# Side-chain preferences at the surface of a bacterial PIN domain

A histidine, set in a loop between a proline and a pair of glycines, marks the site studied here on a bacterial PIN domain-containing protein. An 87-residue helical minibinder was altered in successive trials, each compared with the baseline, the best design so far. All structures and binding outcomes were computed, and none was measured.

Target sequence: MRVFFDASVIITALLSPHGGSSFLIEHVKQGRIIGVTSQTVIDEITDPDKSQKLQKSKAEIEIFIANSKLLVRARLSQADIESYKDKIDVEDAHLIAGASFTKCNYLVSLDKKHVVREDVKKQFLPLVIVSPKELLEKLVAEMKL

Starting binder: QEEEDESDEEFLRRALAFLRLFLEMAADSGPDGEETRAKLRKEIEENEDDDEKKELLEIIQEEMNWFDDFLEDLAKMIRERRRRRRR

In silico complex, binder last:
């Protein structure tokens, strides 16, 4: 199982060691799932405006990501995103491109307004777009845990 | 009732492995979740005027709550299936 992680899930795992996002990161650390993200996602998390609101230093964020064992792949270019611009908000298109280019089966996000929506889920099949709750439920039902 | 032996055993194996991983995570995380929840509540109150930060903190709080419920439900299913097997 290859899972692409967005900024919302990584941030939530960073800030809450006792939640479902943190438990998904533990699955990555233990090699139970292959976790993937992109440098575009990392840039979003380490943006000075965002990191100030998180009350975490850039170094603390970078250490968390390094310890997570997430595979960090190349930044997505405008050319990479171009074919998705008419299908999803431009700010979120890099998630679909990133998951596709890294051959992920799943994209996990907490963004119910823009990403984890029924129309978006249907539009990008066979990529399975899920919340952390939905993914953990699948892990219990489908995987040898 | 007679059809459940292999299905129940597979479910119990998965569920216990899942709970074992959670216990490993909890042992590595340090302070308990009550302290984290109290801190989140205080930060939500202090940031009522920052809609983006408030939304983030509320998402985190909601995730902690449903995750606790998820683990409790799993533990209940484990106990129920063990009771049916009389072991």
């Amino acid at each position: 199982m290859r899972v692409f992680f967005d900024a919302s899930v990584i941030i939530t795992a960073l800030l809450s060691p006792h939640g479902g996002s943190s438990f998904l990161i533990e699955h990555v650390k233990q090699g139970r799932i292959i976790g993937v993200t992109s440098q575009t996602v990392i840039d979003e998390i380490t943006d000075p405006d965002k990191s100030q609101k998180l009350q975490k230093s850039k170094a603390e964020i970078e250490i968390f990501i390094a310890n997570s064992k997430l595979l960090v792949r190349a930044r997505l270019s405008q050319a990479d995103i171009e074919s998705y611009k008419d299908k999803i908000d431009v700010e979120d298109a890099h998630l679909i491109a990133g998951a596709s280019f890294t051959k992920c089966n799943y994209l996990v996000s907490l963004d119910k307004k823009h990403v984890v929506r029924e129309d978006v889920k249907k539009q990008f099949l066979p990529l399975v777009i899920v919340s952390p709750k939905e993914l953990l439920e699948k892990l219990v039902a489908e995987m040898k845990l | 009732q007679e059809e459940e032996d292999e299905s129940d055993e597979e479910f119990l194996r998965r569920a216990l492995a899942f709970l074992r991983l959670f216990l490993e995570m909890a042992a590595d995380s340090g302070p308990d979740g009550e302290e984290t929840r109290a801190k989140l509540r205080k930060e939500i109150e202090e940031n009522e005027d920052d809609d983006e930060k408030k939304e983030l903190l509320e998402i985190i709080q909601e995730e902690m709550n449903w995750f606790d419920d998820f683990l409790e439900d799993l533990a209940k299913m484990i106990r129920e299936r063990r009771r049916r097997r009389r072991r």

Mutations always refer to the binder.

## The two long helices

Trial 1 put glutamate in place of Ala17, lysine in place of Glu55, threonine in place of Glu63 and methionine in place of Phe67. The old residues had respectively touched target Leu145, paired with target Lys113, hydrogen-bonded to target Ser21 and covered the target's histidine loop. The bottom line was far poorer predicted binding. No reliable pose emerged, and no single mutation could be blamed.

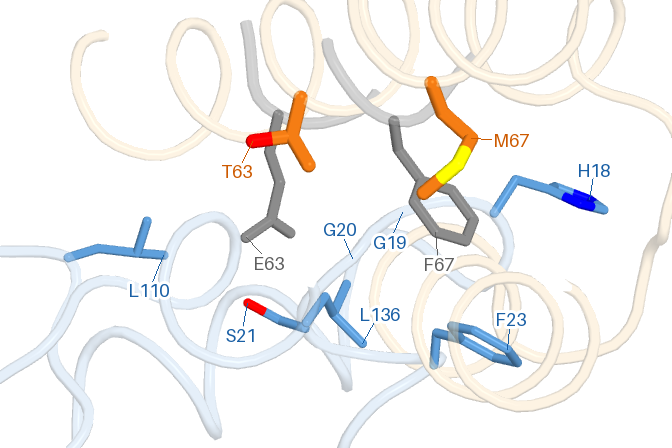
Thr63 and Met67, overlaid on the earlier pose near target Gly20, Ser21 and Phe23, with old side chains gray, new ones orange and target residues blue. Each close-up shows one of several predicted models, with close polar atoms joined by dashes; the text follows the consensus of the predictions, so the two can differ.

Trial 2 placed arginine at Glu10, which had no steady contact, and leucine at Phe70, which lay against target Leu136, Glu137 and Val140. The consequence was greatly strengthened predicted binding, and both were carried forward. Leu70 kept the two hydrophobic partners, Arg10 grazed target Leu145, and binder Phe11 gained target Met143 and Lys144. The smaller leucine may have let the helices settle, although neither mutation was tested alone.

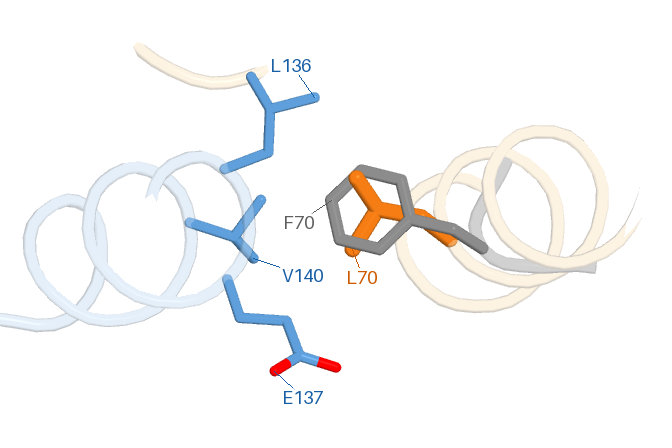
Leucine in place of Phe70, beside target Leu136, Glu137 and Val140.

Trial 3 introduced glutamine in place of Leu21, which packed against target Phe23, Glu26, His27, Gln30 and Arg32, and glutamate in place of Arg81, which brushed target Lys144. Predicted affinity fell far below the baseline. Gln21 hydrogen-bonded to target Gln30 and Arg32 but lost His27, while Glu81 made no steady contact. Exposed hydrogen bonds may have been a poor exchange for hydrophobic burial.

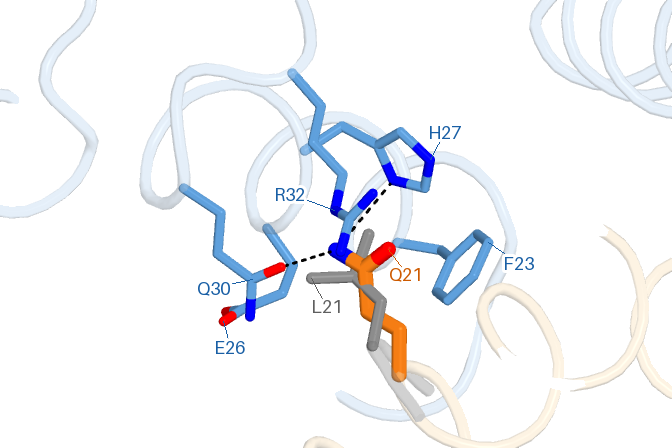
Glutamine in place of Leu21, among target Phe23, Glu26, His27, Gln30 and Arg32.

Trial 4 substituted asparagine for Arg14, tryptophan for Ala15, asparagine for Glu63 and glycine for Leu70. Arg14 had hydrogen-bonded to the target's C-terminal backbone, Ala15 had skimmed its Met143, and the other two had held its Ser21 and its Leu136–Val140 patch. Overall, modelled binding was much poorer. The complex could not be placed confidently, plausibly because several anchors went at once.

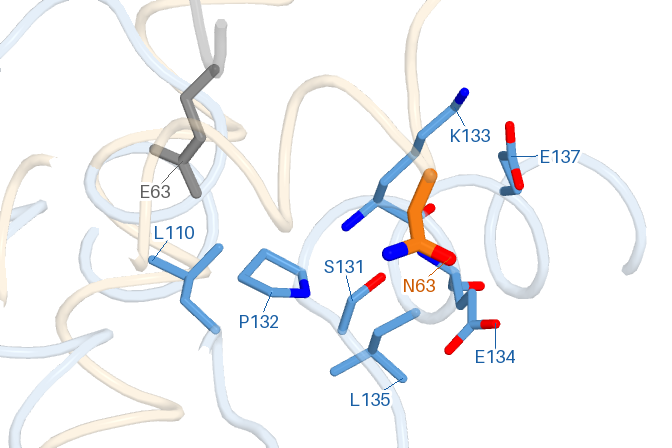
Asparagine in place of Glu63, overlaid on the earlier pose near target Leu110, Pro132 and Lys133.

Trial 5 put lysine in place of Thr36, on the short middle helix, where threonine both packed and hydrogen-bonded with target His18. As a consequence, predicted binding weakened. Lysine kept the hydrogen bond without the packing, and binder Pro31 and Met64 lost their contacts with the histidine. The long side chain probably disturbed its neighbours.

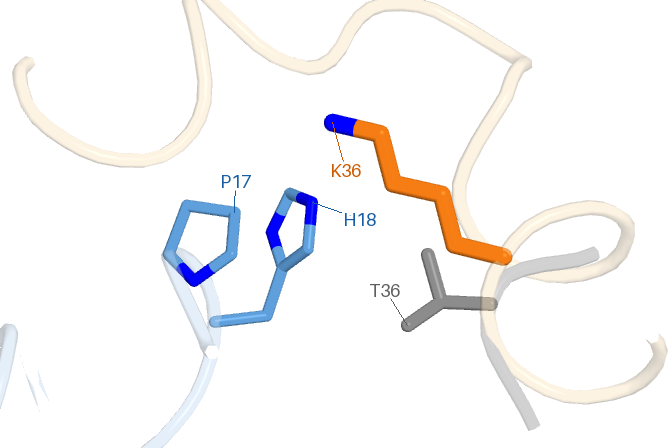
Lysine in place of Thr36, beside target Pro17 and His18.

## The surface around target Gly20 and Ser21

Trial 6 tested phenylalanine in place of Trp66, which rested on target Gly20, Pro132, Lys133 and Leu136. Computed affinity diminished relative to the baseline. Phe66 no longer reached Pro132, and binder Phe67 lost target His18 and Leu136. The broader indole ring seemed to span this surface better.

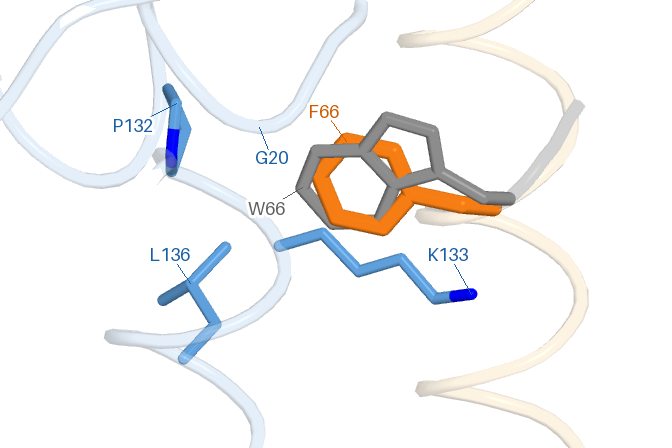
Phenylalanine in place of Trp66, with target Gly20, Pro132, Lys133 and Leu136.

Trial 7 combined phenylalanine in place of Trp66 with leucine in place of Arg14, the hydrogen-bond donor to the backbone of target Glu142, Met143 and Leu145. The net result was far poorer predicted binding, with no dependable pose. Since Phe66 alone had cost less, losing the arginine probably added to the damage, as leucine's side chain cannot donate hydrogen bonds.

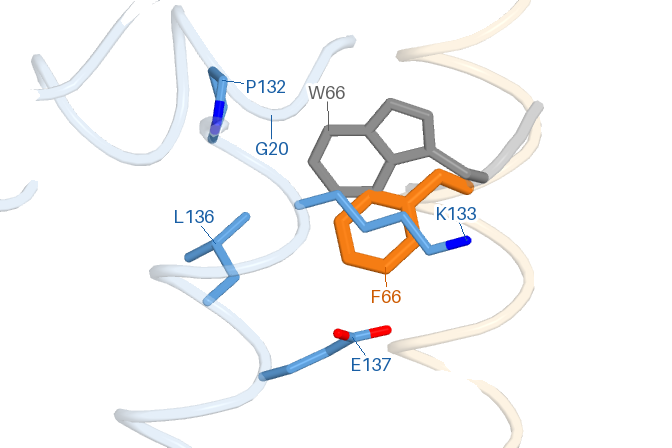
Phenylalanine in place of Trp66, near target Gly20, Pro132, Leu136 and Glu137.

Trial 8 put arginine in place of Glu63, which hydrogen-bonded to both the backbone and the side chain of target Ser21. This greatly weakened predicted binding and left the pose uncertain. Ser21 lies at the start of a helix, where free backbone NH groups welcome a carboxylate; a bulky cation presumably could not serve.

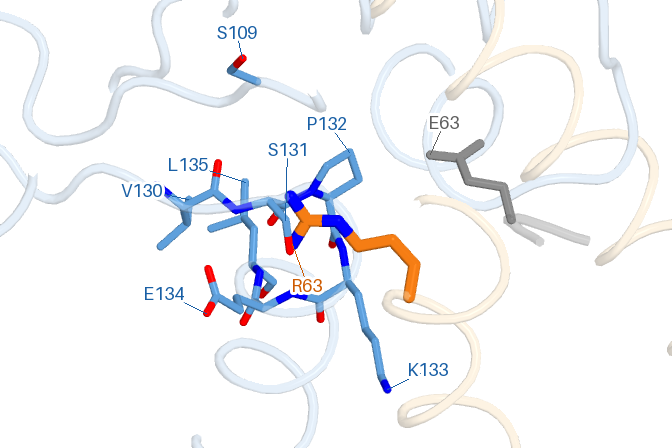
Arginine in place of Glu63, overlaid on the earlier pose near target Ser131, Pro132 and Lys133.

Trial 9 placed aspartate at the same Glu63, facing target Gly20 and Ser21. Expected affinity dropped below the baseline, though less than with arginine. Asp63 kept the Ser21 hydrogen bonds and added bonds to the Gly20 backbone, so its contacts did not explain the loss. The shorter side chain may have drawn the helix uncomfortably close.

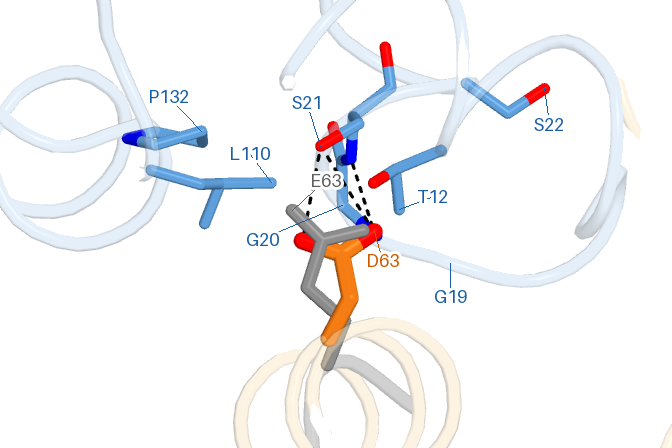
Aspartate in place of Glu63, beside target Thr12, Gly20 and Ser21.

## The histidine loop and its flanks

Trial 10 introduced proline in place of Asp32, a loop residue in marginal contact with target His18. The bottom line was improved predicted binding, and the proline was adopted. Pro32 packed against the histidine, whose hydrogen bond to the binder backbone moved from Pro31 to Gly30, while binder Thr36 and Phe67 ceased packing there. Proline may have stiffened the loop favorably.

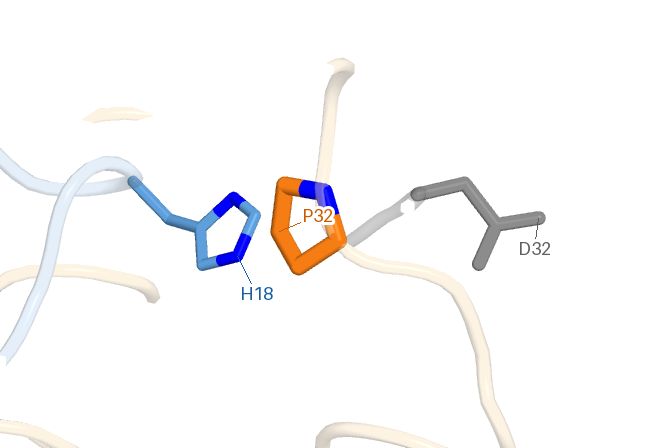
Proline in place of Asp32, beside target His18.

Trial 11 substituted glutamate for Ala17, proline for Glu48, phenylalanine for Trp66 and leucine for Phe67. Ala17 had just reached target Arg32, Glu48 had no steady partner, and the aromatics had flanked target Gly20 and Leu136. Predicted binding was roughly preserved, and the baseline stood. Glu17 formed a salt bridge with target Arg32, Pro48 stayed clear, Phe66 matched tryptophan's contacts, and Leu67 kept only target Gly19 and Phe23. Gains and losses may have cancelled.

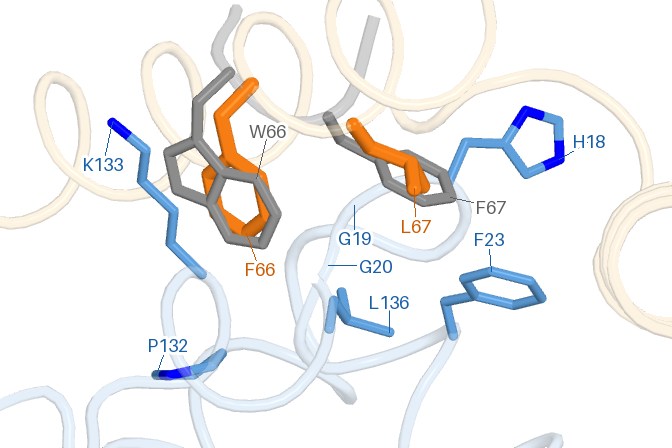
Leucine in place of Phe67 and phenylalanine in place of Trp66, near target Gly19, Phe23, Pro132 and Leu136.

Trial 12 put glutamine in place of Met25, asparagine in place of Pro32, leucine in place of Met64 and serine in place of Phe67. Met25 and Phe67 had packed around target Phe23, and the others against target His18. Modelled affinity fell far short of the baseline. No convincing pose remained, perhaps because so much nonpolar surface had become polar.

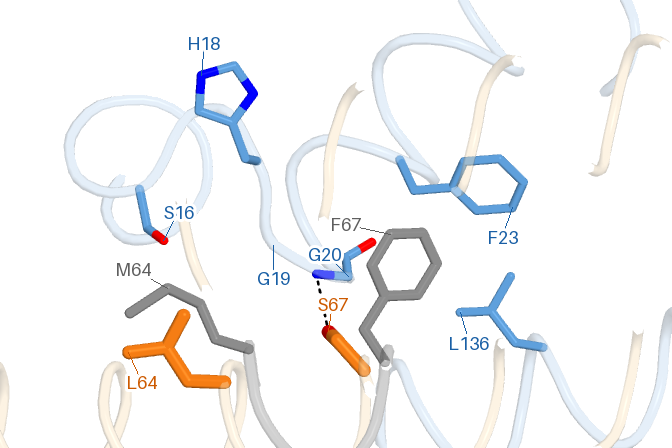
Serine in place of Phe67 and leucine in place of Met64, near target Ser16, His18 and Phe23.

Trial 13 exchanged Glu24 for leucine, Pro32 for aspartate, Glu63 for arginine and Phe67 for threonine. The originals had respectively sat near target Glu26, His18, Ser21 and Phe23. On balance, predicted binding was far poorer, without a trustworthy pose. Arg63 had been severely damaging alone and could have sufficed here.

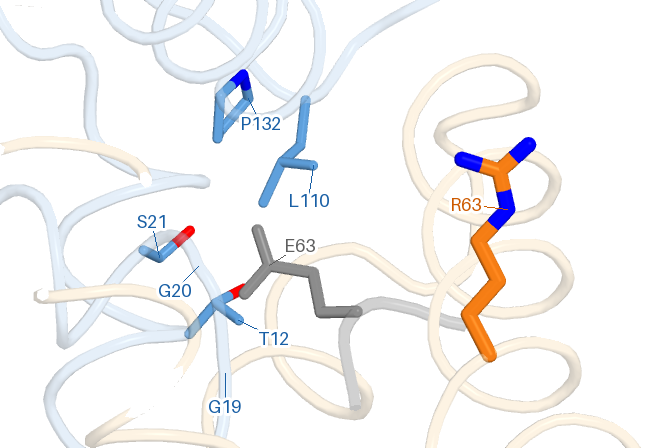
Arginine in place of Glu63, overlaid on the earlier pose near target Gly20, Ser21 and Leu110.

Trial 14 introduced glutamate in place of Pro31, arginine in place of Lys54, methionine in place of Ile60 and leucine in place of Phe67. Pro31 had grazed target His18, Lys54 had no steady contact, Ile60 had touched target Leu15 and Ser16, and Phe67 had covered target Gly19, Gly20, Phe23 and Leu136. The consequence was strengthened predicted binding, and all four were kept. The Glu31 backbone and binder Ser29 hydrogen-bonded to His18, which binder Pro32 no longer packed against. Met60 retained isoleucine's partners, Leu67 kept Gly19 and Phe23, and Arg54 remained unengaged. A better fit around the histidine was plausible, but credit could not be divided.

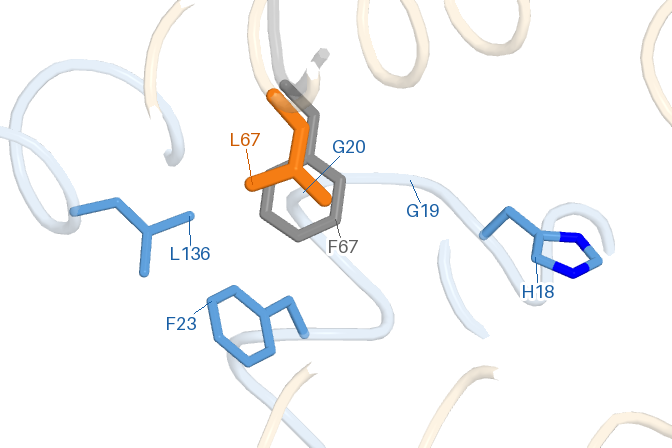
Leucine in place of Phe67, near target His18, Gly19 and Phe23.

## The surroundings of target Phe23

Trial 15 put aspartate in place of Glu24, glutamate in place of Asp28, threonine in place of Ser29 and lysine in place of Glu63. The first two had lain near the like-charged target Glu26, and the others had hydrogen-bonded to target His18 and Ser21, respectively. Computed affinity diminished sharply, and the pose was unresolved. The charge reversal at position 63 was the likeliest cause, though it was not isolated.

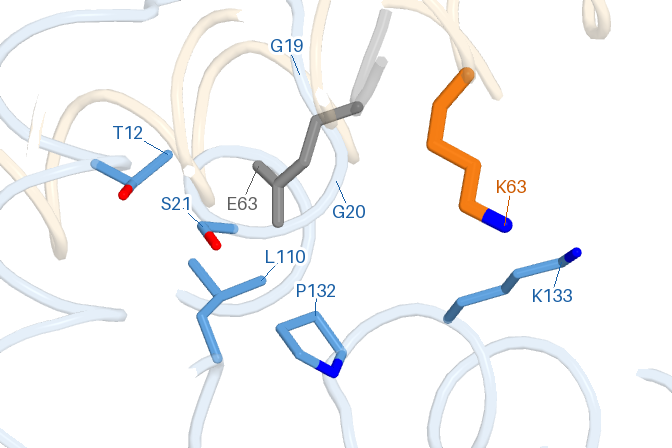
Lysine in place of Glu63, overlaid on the earlier pose near target Gly20, Ser21 and Leu110.

Trial 16 tested isoleucine in place of Phe18, which packed among target Phe23, His27, Leu136, Val140 and Met143. The bottom line was poorer predicted binding. Ile18 reached only Phe23 and Met143, suggesting that the aromatic ring was needed to fill this hollow.

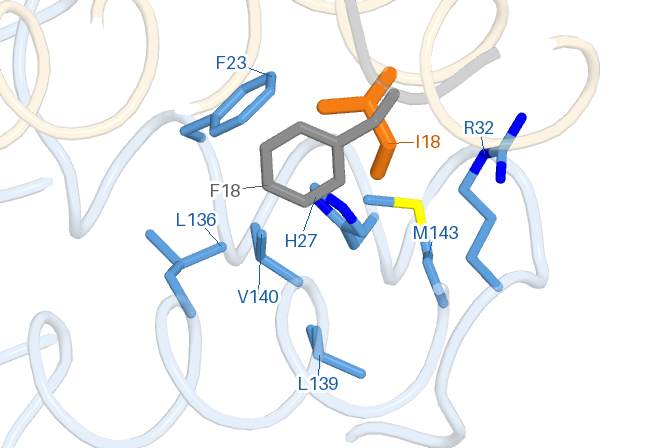
Isoleucine in place of Phe18, among target Phe23, His27, Val140 and Met143.

## The interface as a whole

The best design came from trial 14 and carried Arg10, Glu31, Pro32, Arg54, Met60, Leu67 and Leu70. Its interface was modelled confidently, and it was predicted to bind far better than the starting design.

Final binder: QEEEDESDERFLRRALAFLRLFLEMAADSGEPGEETRAKLRKEIEENEDDDEKRELLEIMQEEMNWLDDLLEDLAKMIRERRRRRRR

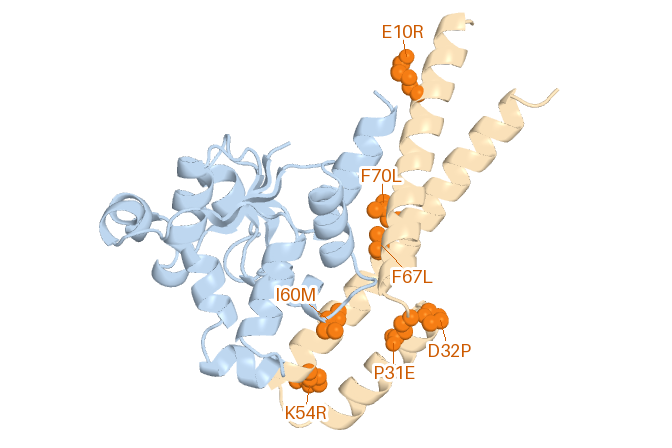
The final complex, with the target pale blue, the binder pale orange and side chains that differ from the start as orange spheres.

The predictions favored glutamate at binder position 63, capping the target helix at Ser21, with phenylalanine at 18 and tryptophan at 66 covering the nonpolar surfaces around target Phe23 and Pro132. They also favored a compact, partly rigid loop beside target His18, with proline at 32 and threonine nearby at 36. Evidence from combined mutations supported arginine at 14 for the target's C-terminal backbone and leucine at 21, 67 and 70. They argued against a positive or shortened side chain at 63, smaller residues at 18 or 66, lysine at 36 and, less directly, polar replacements around target Phe23.